# Nanobody design against a plant invertase/pectin methylesterase inhibitor

The target is an invertase/pectin methylesterase inhibitor from flowering plants (Mesangiospermae).

Target sequence: MKGRLLKLSLMVLMNLVLYMASTAESTITKGSNQNSINFIKSSCRATRYPDVCVQTLLGYANMINENEQKLAIVALTVSISRTQSSASFMKKFSKVKGIKPREYSAVQDCKANMDSSVDRLNKSVKELGLLGKAKGEDLVWHINNVQTWVSAALTDQNTCVDNFSSPHMDQNLKAAIGAKVVGVSQVTSNALALVNNFASKHR

Starting nanobody, numbered sequentially along the chain: EVQLVESGGGVVQPGGSLRLSCVASRINVRYAITAWYRQTPGNQRDWLATIFAMDVTWYADSVKGRFTVSRDNAKNTVYLQMNSLRPEDTALYYCRDMIDDYWGQGTLVTVSS

Here is the predicted structure of the unmutated complex.
């Protein structure tokens, strides 16, 4: 029972440890180290929707590489994509046969709010990209523009959310569009929090 | 579902150039986040370049200055221009939609004498 069986048990245990270490390494680190992942998780804890923040941003950990400006750019760009997708979704609903005039108007107003929000978020991403060469008063000016435009974009999105809170709205339309826009608003709210954190550290 | 089709790979001599294409369907590349990766046998896929909204572009240090990512919204296509190619650039090249996490099938680039 002794030396050979003990040796075999140790070999099996050692192979299991190597296997577990290998599988743990391969689950989340496609070119990313643990510090990059921890940076995303830590930054997201300060947002209003931390789970949405992590879910949205974790796949970019390698590209962000612990850079707060890059984190803000990614967060804003995801917000742009989700906001534009919601506007496209609403366009399809406005073509549904049998849509009532009040419902059509609410969908069109919300789509206009989402289009305006995309425009403001686009300006924010462009402006944030200019910070690499800005200093002093110019830096403050660019950061203030970004904060203002992202805040205005979030307001536009929340106006759409509020419009679908009306009791006159069809419950299926309210559920479909309301849920979509709440998700977009959460992503943008998190992006604003990350912009504000960046801004507080670079004034 | 989202489809991404890479093309433009081939055999090229060191110092040469290639332009890869990633044609997308069921996403609008204007508002998407599109990244290029490459993979050698036995290794994980390495990130190379990403194009964001408003043509914001980021590059891995290993390709910065040699590779350029761009897009043509009218053709719904993202490009990777690869210049000053080296033997170590030999790999299978993929485009990826980062929003919905879709990959293309890859296009092979071989840099050899």
């Amino acid at each position: 029972m002794k030396g050979r069986l003990l040796k075999l048990s140790l070999m099996v245990l050692m192979n299991l440890v190597l296997y577990m270490a290998s599988t743990a390494e391969s689950t989340i680190t496609k070119g990313s180290n643990q510090n990059s992942i921890n940076f995303i998780k830590s930054s997201c804890r300060a947002t209003r929707y931390p789970d949405v923040c992590v879910q949205t941003l974790l796949g970019y950990a390698n590209m962000i590489n612990e850079n707060e400006q890059k984190l803000a750019i990614v967060a804003l760009t995801v917000s742009i994509s989700r906001t534009q997708s919601s506007a496209s979704f609403m366009k399809k609903f406005s073509k549904v046969k049998g849509i009532k005039p009040r419902e059509y108007s609410a969908v069109q107003d919300c789509k206009a709010n989402m289009d305006s929000s995309v425009d403001r978020l686009n300006k924010s991403v462009k402006e944030l990209g200019l910070l690499g060469k800005a200093k002093g008063e110019d830096l403050v000016w660019h950061i203030n523009n970004v904060q203002t435009w992202v805040s205005a974009a979030l307001t536009d999105q929340n106006t759409c959310v509020d419009n679908f809170s009306s009791p006159h709205m069809d419950q299926n339309l309210k559920a479909a569009i309301g849920a979509k826009v709440v998700g977009v608003s959460q992503v943008t709210s998190n992006a604003l929090a990350l912009v504000n954190n960046f801004a507080s550290k670079h004034r | 579902e989202v489809q991404l089709v890479e093309s433009g790979g081939g055999v090229v001599q060191p110092g040469g150039s290639l332009r890869l294409s990633c044609v997308a369907s069921r996403i609008n590349v204007r508002y998407a986040i599109t990244a290029w990766y490459r993979q050698t046998p036995g290794n994980q896929r390495d990130w190379l370049a990403t194009i964001f909204a408003m043509d914001v572009t980021w590059y891995a240090d290993s390709v910065k200055g040699r590779f350029t990512v761009s897009r043509d919204n009218a053709k719904n296509t993202v490009y990777l221009q690869m210049n000053s190619l080296r033997p170590e650039d030999t790999a299978l090249y993929y485009c990826r939609d980062m929003i919905d996490d879709y990959w293309g099938q890859g296009t092979l680039v071989t840099v050899s004498s």

All structures and binding effects described here are predicted by computation, and none is measured.

## The CDR2 and CDR3 contacts around target Met63

The first candidate changes the binder's phenylalanine 52 to tyrosine, which is predicted to weaken binding greatly. In the starting design, Phe52 of CDR2 rests against target Val74 and Thr77. With tyrosine, no reliable bound arrangement emerges, perhaps because the added hydroxyl finds neither room nor a partner there.

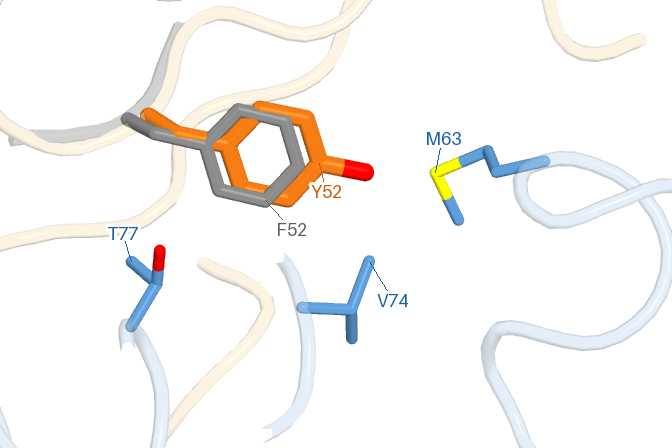
Phenylalanine 52 to tyrosine near target Met63, Val74 and Thr77, with the old side chain gray, the new one orange and target residues blue. Throughout, dashed lines are the polar contacts of just the one model drawn; the description keeps to bonds found in a majority of the models.

Changing methionine 98 to phenylalanine in CDR3 is expected to reduce affinity sharply. The methionine lies against target Tyr60 and Met63, whereas the variant cannot be placed on the target with confidence. A rigid ring may not fit where a flexible chain does.

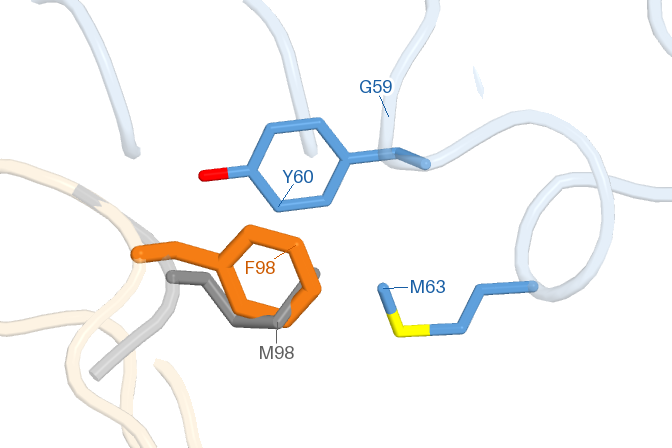
Methionine 98 to phenylalanine, with target Gly59, Tyr60 and Met63.

With tryptophan 58 to phenylalanine in CDR2, the modelled interface improves. The smaller ring keeps target Met63, Lys70 and Val74 but gives up Ile73. Elsewhere, binder Phe52 gains target Tyr60 and binder Ala53 gains target Thr77 and Ile80, while binder Met54 loses target Lys126. Less bulk may let the loop settle more closely against the helices. This candidate becomes the current lead.

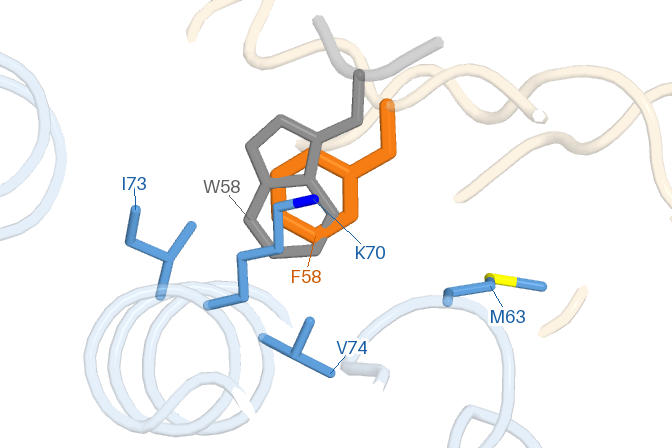
Tryptophan 58 to phenylalanine, with target Met63, Lys70, Ile73 and Val74.

## The central contacts and the interface margins

Isoleucine 33 to leucine, in CDR1, underperforms the current lead by a wide margin in silico. Ile33 touches target Tyr60 and Val78, but its isomer yields no dependable complex. The two differ only in branching, which suggests that shape matters here beyond hydrophobicity.

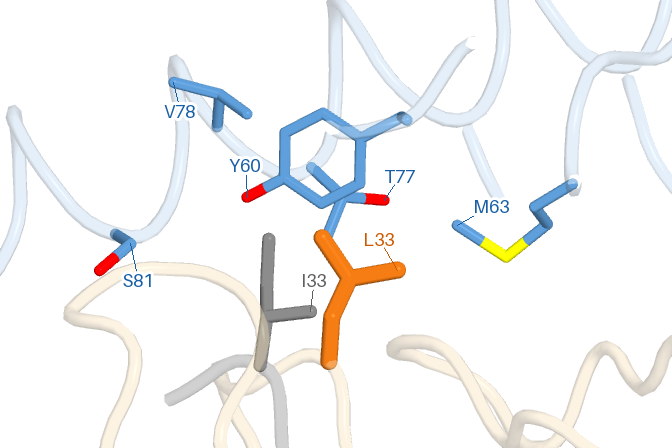
Isoleucine 33 to leucine, with target Tyr60, Thr77, Val78 and Ser81.

The substitution of methionine 54 to histidine in CDR2 is predicted to weaken binding severely. Histidine retains the contacts with target Asn122 and Val125 and adds a hydrogen bond to Asn122, but binder Ala53 loses target Thr77. The ring may disturb the loop's seating by more than the new bond repays.

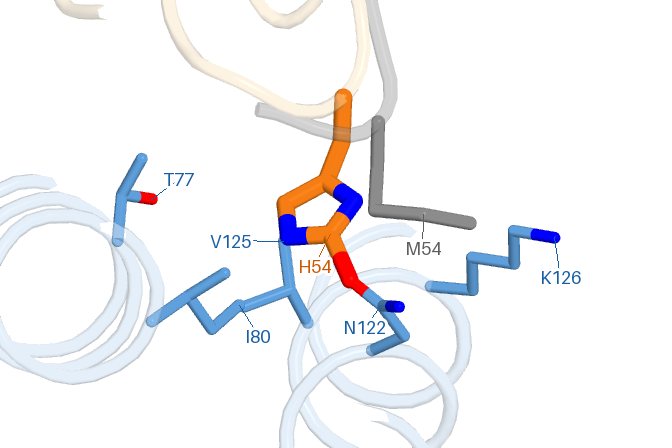
Methionine 54 to histidine, with target Thr77, Asn122, Val125 and Lys126.

Aspartate 101 to leucine, in CDR3, is expected to reduce affinity. Neither side chain makes a lasting contact with the target, so the contacts do not explain this result.

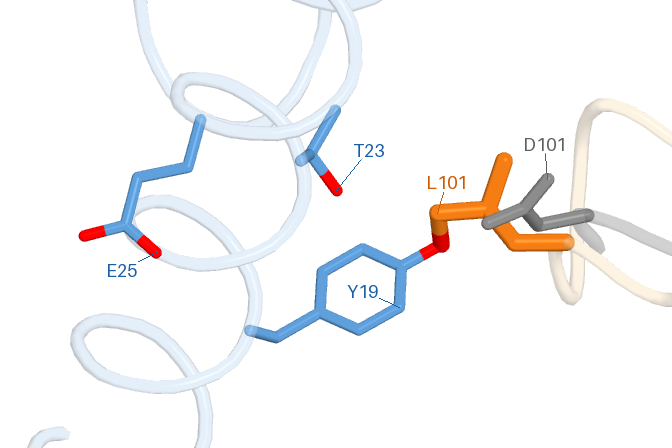
Aspartate 101 to leucine, with target Tyr19, Thr23 and Glu25.

## The CDR2 aromatic positions

The modelled interface deteriorates badly with phenylalanine 52 to asparagine. In the current lead, the ring spans target Tyr60, Val74 and Thr77, and without it no convincing complex forms. A small polar amide is probably a poor cover for this largely nonpolar patch.

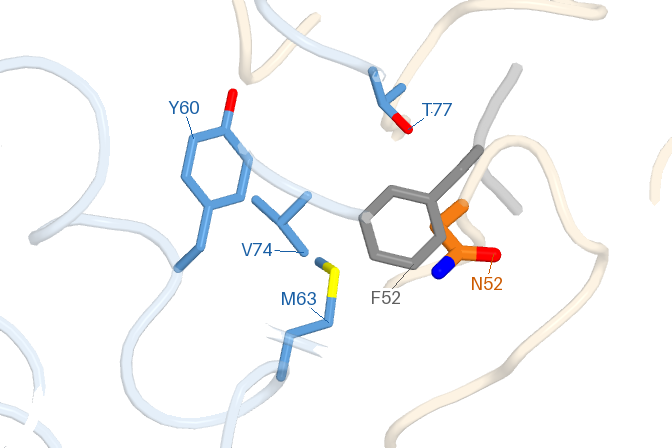
Phenylalanine 52 to asparagine, with target Tyr60, Met63, Val74 and Thr77.

Phenylalanine 58 to isoleucine is predicted to weaken binding greatly. Isoleucine keeps target Met63 but loses Lys70 and Val74. The nanobody also shifts, and its Ala53 leaves target Thr77. A branched aliphatic chain seems to lack the ring's reach.

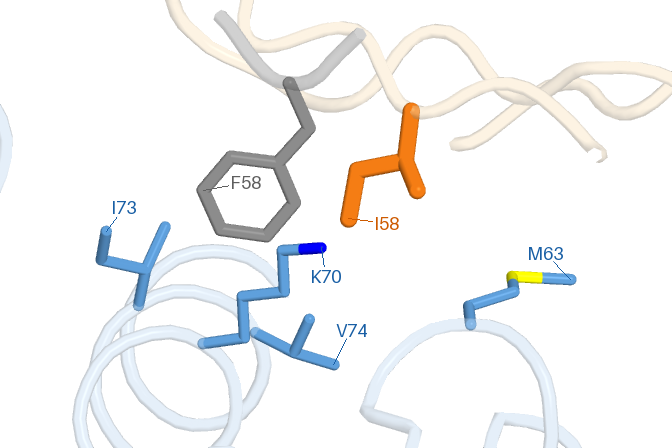
Phenylalanine 58 to isoleucine, with target Met63, Lys70, Ile73 and Val74.

## Position 31 near target Gln84, and position 52

A candidate carrying tyrosine 31 to lysine in CDR1 underperforms heavily in silico. Like tyrosine, lysine touches target Gln84 and makes a backbone hydrogen bond to target Ser81, and it adds a hydrogen bond to target Ser88. The nanobody moves, however, with its Gln44 gaining target Ile28 and its Ala53 losing target Thr77. The ring may steady the orientation in a way that a flexible, charged chain cannot.

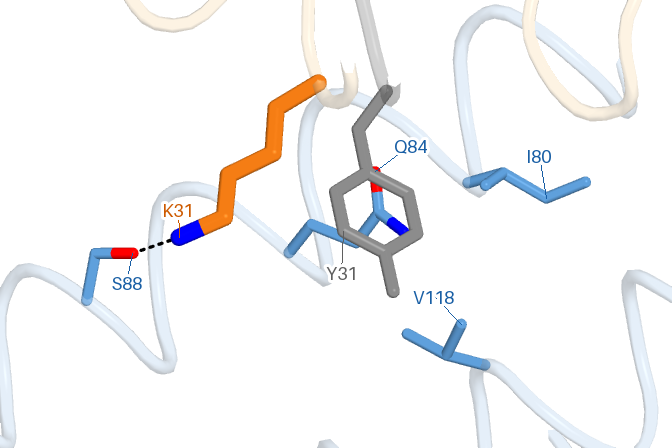
Tyrosine 31 to lysine, with target Ile80, Gln84, Ser88 and Val118.

Tyrosine 31 to phenylalanine leaves predicted affinity about the same. The backbone bond to target Ser81 and the contact with target Gln84 persist, and binder Gln44 picks up target Ile28. The hydroxyl appears dispensable, though the current lead keeps its tyrosine.

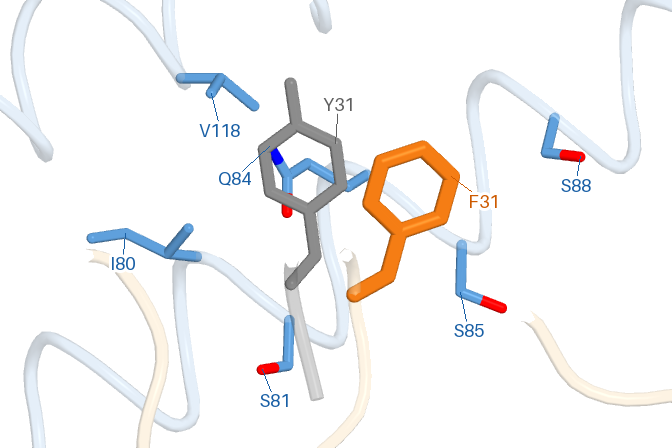
Tyrosine 31 to phenylalanine, with target Ile80, Ser81, Gln84 and Val118.

Phenylalanine 52 to tyrosine, now tested alongside Phe58, is expected to reduce affinity sharply. The packing against target Tyr60, Val74 and Thr77 gives way to a complex too uncertain to interpret. The hydroxyl is thus disfavored with either ring at binder position 58.

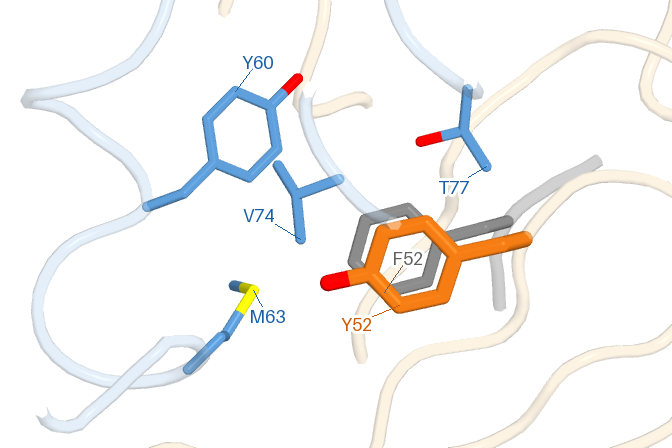
Phenylalanine 52 to tyrosine, with target Tyr60, Met63, Val74 and Thr77.

With tyrosine 31 to leucine, the modelled interface deteriorates severely. Leucine still meets target Gln84, but the backbone bond to target Ser81 disappears, and binder Ala53 loses target Thr77. Together with the lysine and phenylalanine results, this suggests that the position needs an aromatic ring.

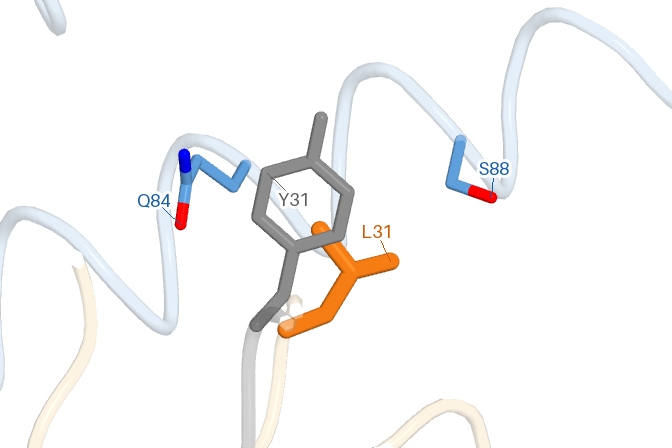
Tyrosine 31 to leucine, with target Gln84 and Ser88 and the old binder overlaid on the new pose.

## CDR2 along the target's Lys70 to Ile80 stretch

Phenylalanine 58 to valine is predicted to weaken binding substantially. Like isoleucine, valine holds only target Met63 and loses Lys70 and Val74, again pointing to the value of a broad, flat side chain.

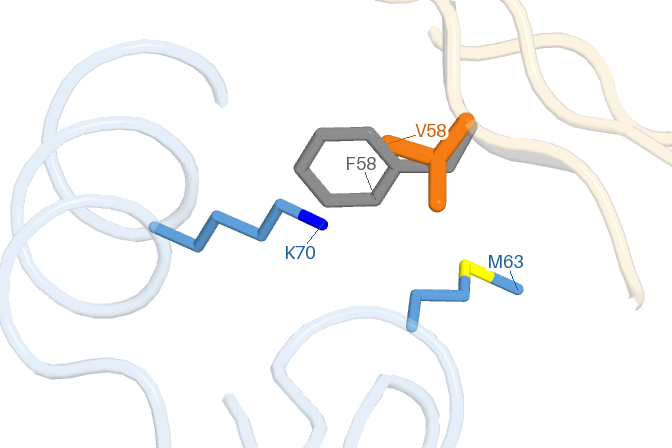
Phenylalanine 58 to valine, with target Met63 and Lys70 and the old binder overlaid on the new pose.

Alanine 53 to proline falls far short of the current lead in silico. Proline keeps target Ile80 but loses Thr77, while binder Phe52 gains target Met63. Proline restricts the backbone and removes its amide hydrogen, so it may distort this closely fitted part of CDR2.

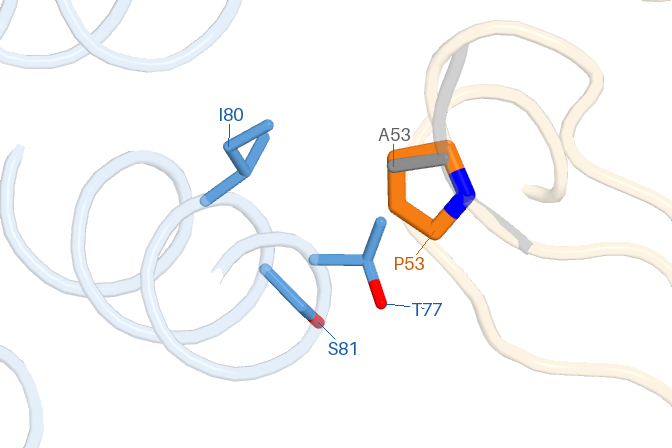
Alanine 53 to proline, with target Thr77, Ile80 and Ser81 and the old binder overlaid on the new pose.

## CDR1 against target Tyr60

Isoleucine 33 to glutamine is expected to leave affinity essentially unchanged. Glutamine keeps target Tyr60 and trades Val78 for Thr77. It also forms hydrogen bonds to the backbone and side chain of target Thr77 and to target Ser81. These may only offset the lost nonpolar contact and the cost of burying an amide. Ile33 stays in the current lead.

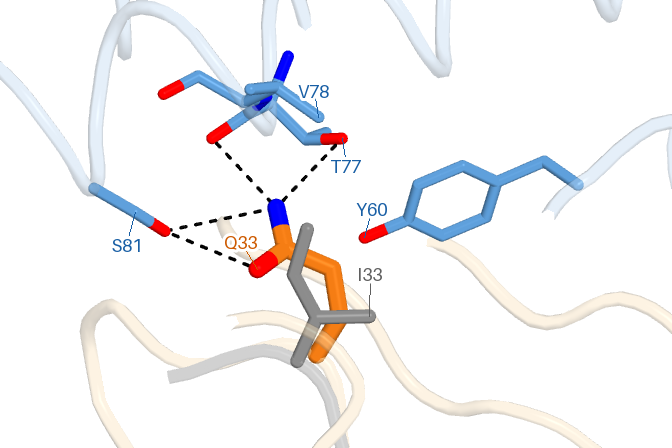
Isoleucine 33 to glutamine, with target Tyr60, Thr77, Val78 and Ser81.

Shortening isoleucine 33 to valine makes the modelled interface deteriorate greatly. Valine touches target Tyr60 but misses Val78, and binder Ala53 loses target Thr77. The position seems to need a chain of the right length and shape to connect Tyr60 with the adjacent helix, as isoleucine and glutamine each do.

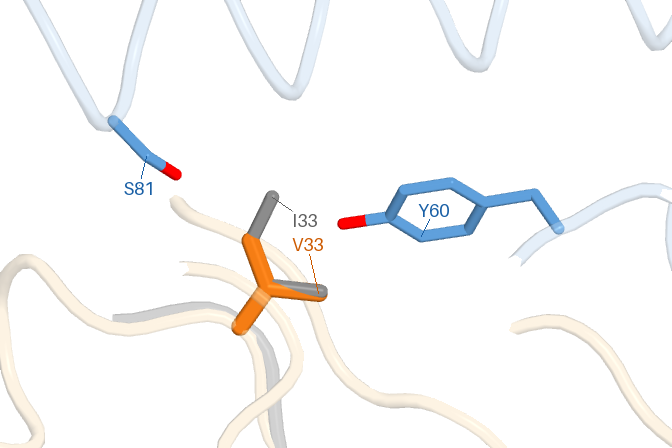
Isoleucine 33 to valine, with target Tyr60 and Ser81 and the old binder overlaid on the new pose.

## CDR2 at the target's Asn122 helix

Methionine 54 to glutamate is expected to enhance affinity. Glutamate keeps target Asn122 and Val125 and also reaches Lys126. Binder Tyr31 gains target Val118 and binder Gln44 gains target Ile28, while binder Ala53 loses target Ile80. Unlike histidine, glutamate remains slender and flexible, and its negative charge may suit the nearby lysine, although the model shows packing rather than a salt bridge. This candidate becomes the current lead.

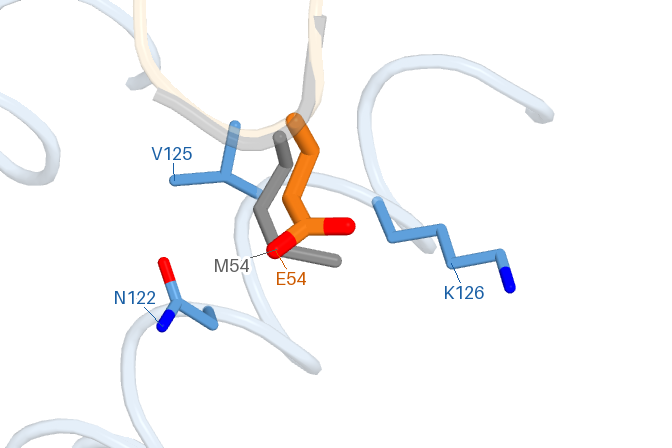
Methionine 54 to glutamate, with target Asn122, Val125 and Lys126.

## The resulting complex

The best design overall carries tryptophan 58 to phenylalanine and methionine 54 to glutamate. It far outperforms the starting nanobody in silico, and its interface is modelled with confidence.

Final sequence: EVQLVESGGGVVQPGGSLRLSCVASRINVRYAITAWYRQTPGNQRDWLATIFAEDVTFYADSVKGRFTVSRDNAKNTVYLQMNSLRPEDTALYYCRDMIDDYWGQGTLVTVSS

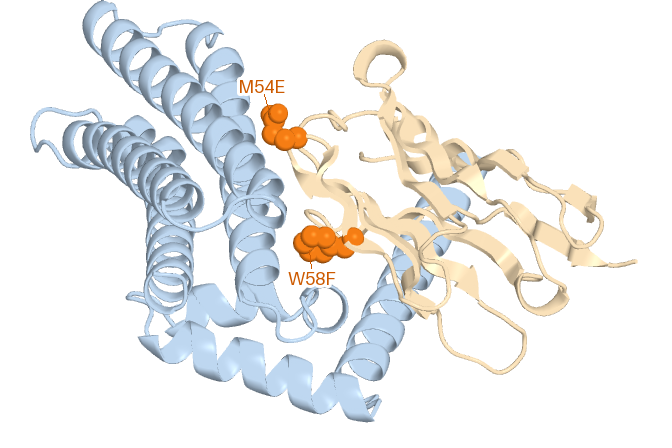
The whole final complex, with the target pale blue, the binder pale orange and the substituted side chains, Glu54 and Phe58, as orange spheres.

## What this target wants from a binder

The predictions favor close, mostly nonpolar packing over target Tyr60, Met63 and the helical face from Lys70 to Gln84. Phenylalanine is preferred at binder position 52, against target Tyr60, Val74 and Thr77, and at position 58, which covers target Met63, Lys70, Ile73 and Val74 in the final model. Binder Met98 is favored over a ring beside target Tyr60 and Met63. Binder Trp47, Thr50, Val56 and Ile99 add packing, and binder Gln44 touches target Ile28, but none of these was varied.

In CDR1, the models favor tyrosine or phenylalanine at position 31, near target Gln84, and isoleucine or glutamine at 33. In CDR2, they favor alanine at 53, close to target Thr77, and glutamate at 54, beside target Asn122, Val125 and Lys126.

The binder changes predicted to weaken binding, and so to avoid, are tyrosine or asparagine at 52, isoleucine or valine at 58, lysine or leucine at 31, leucine or valine at 33, proline at 53, histidine at 54, phenylalanine at 98 and leucine at 101. Extra hydrogen bonds bring no predicted gain in any candidate that adds them, so the models favor getting side-chain shape to fit first.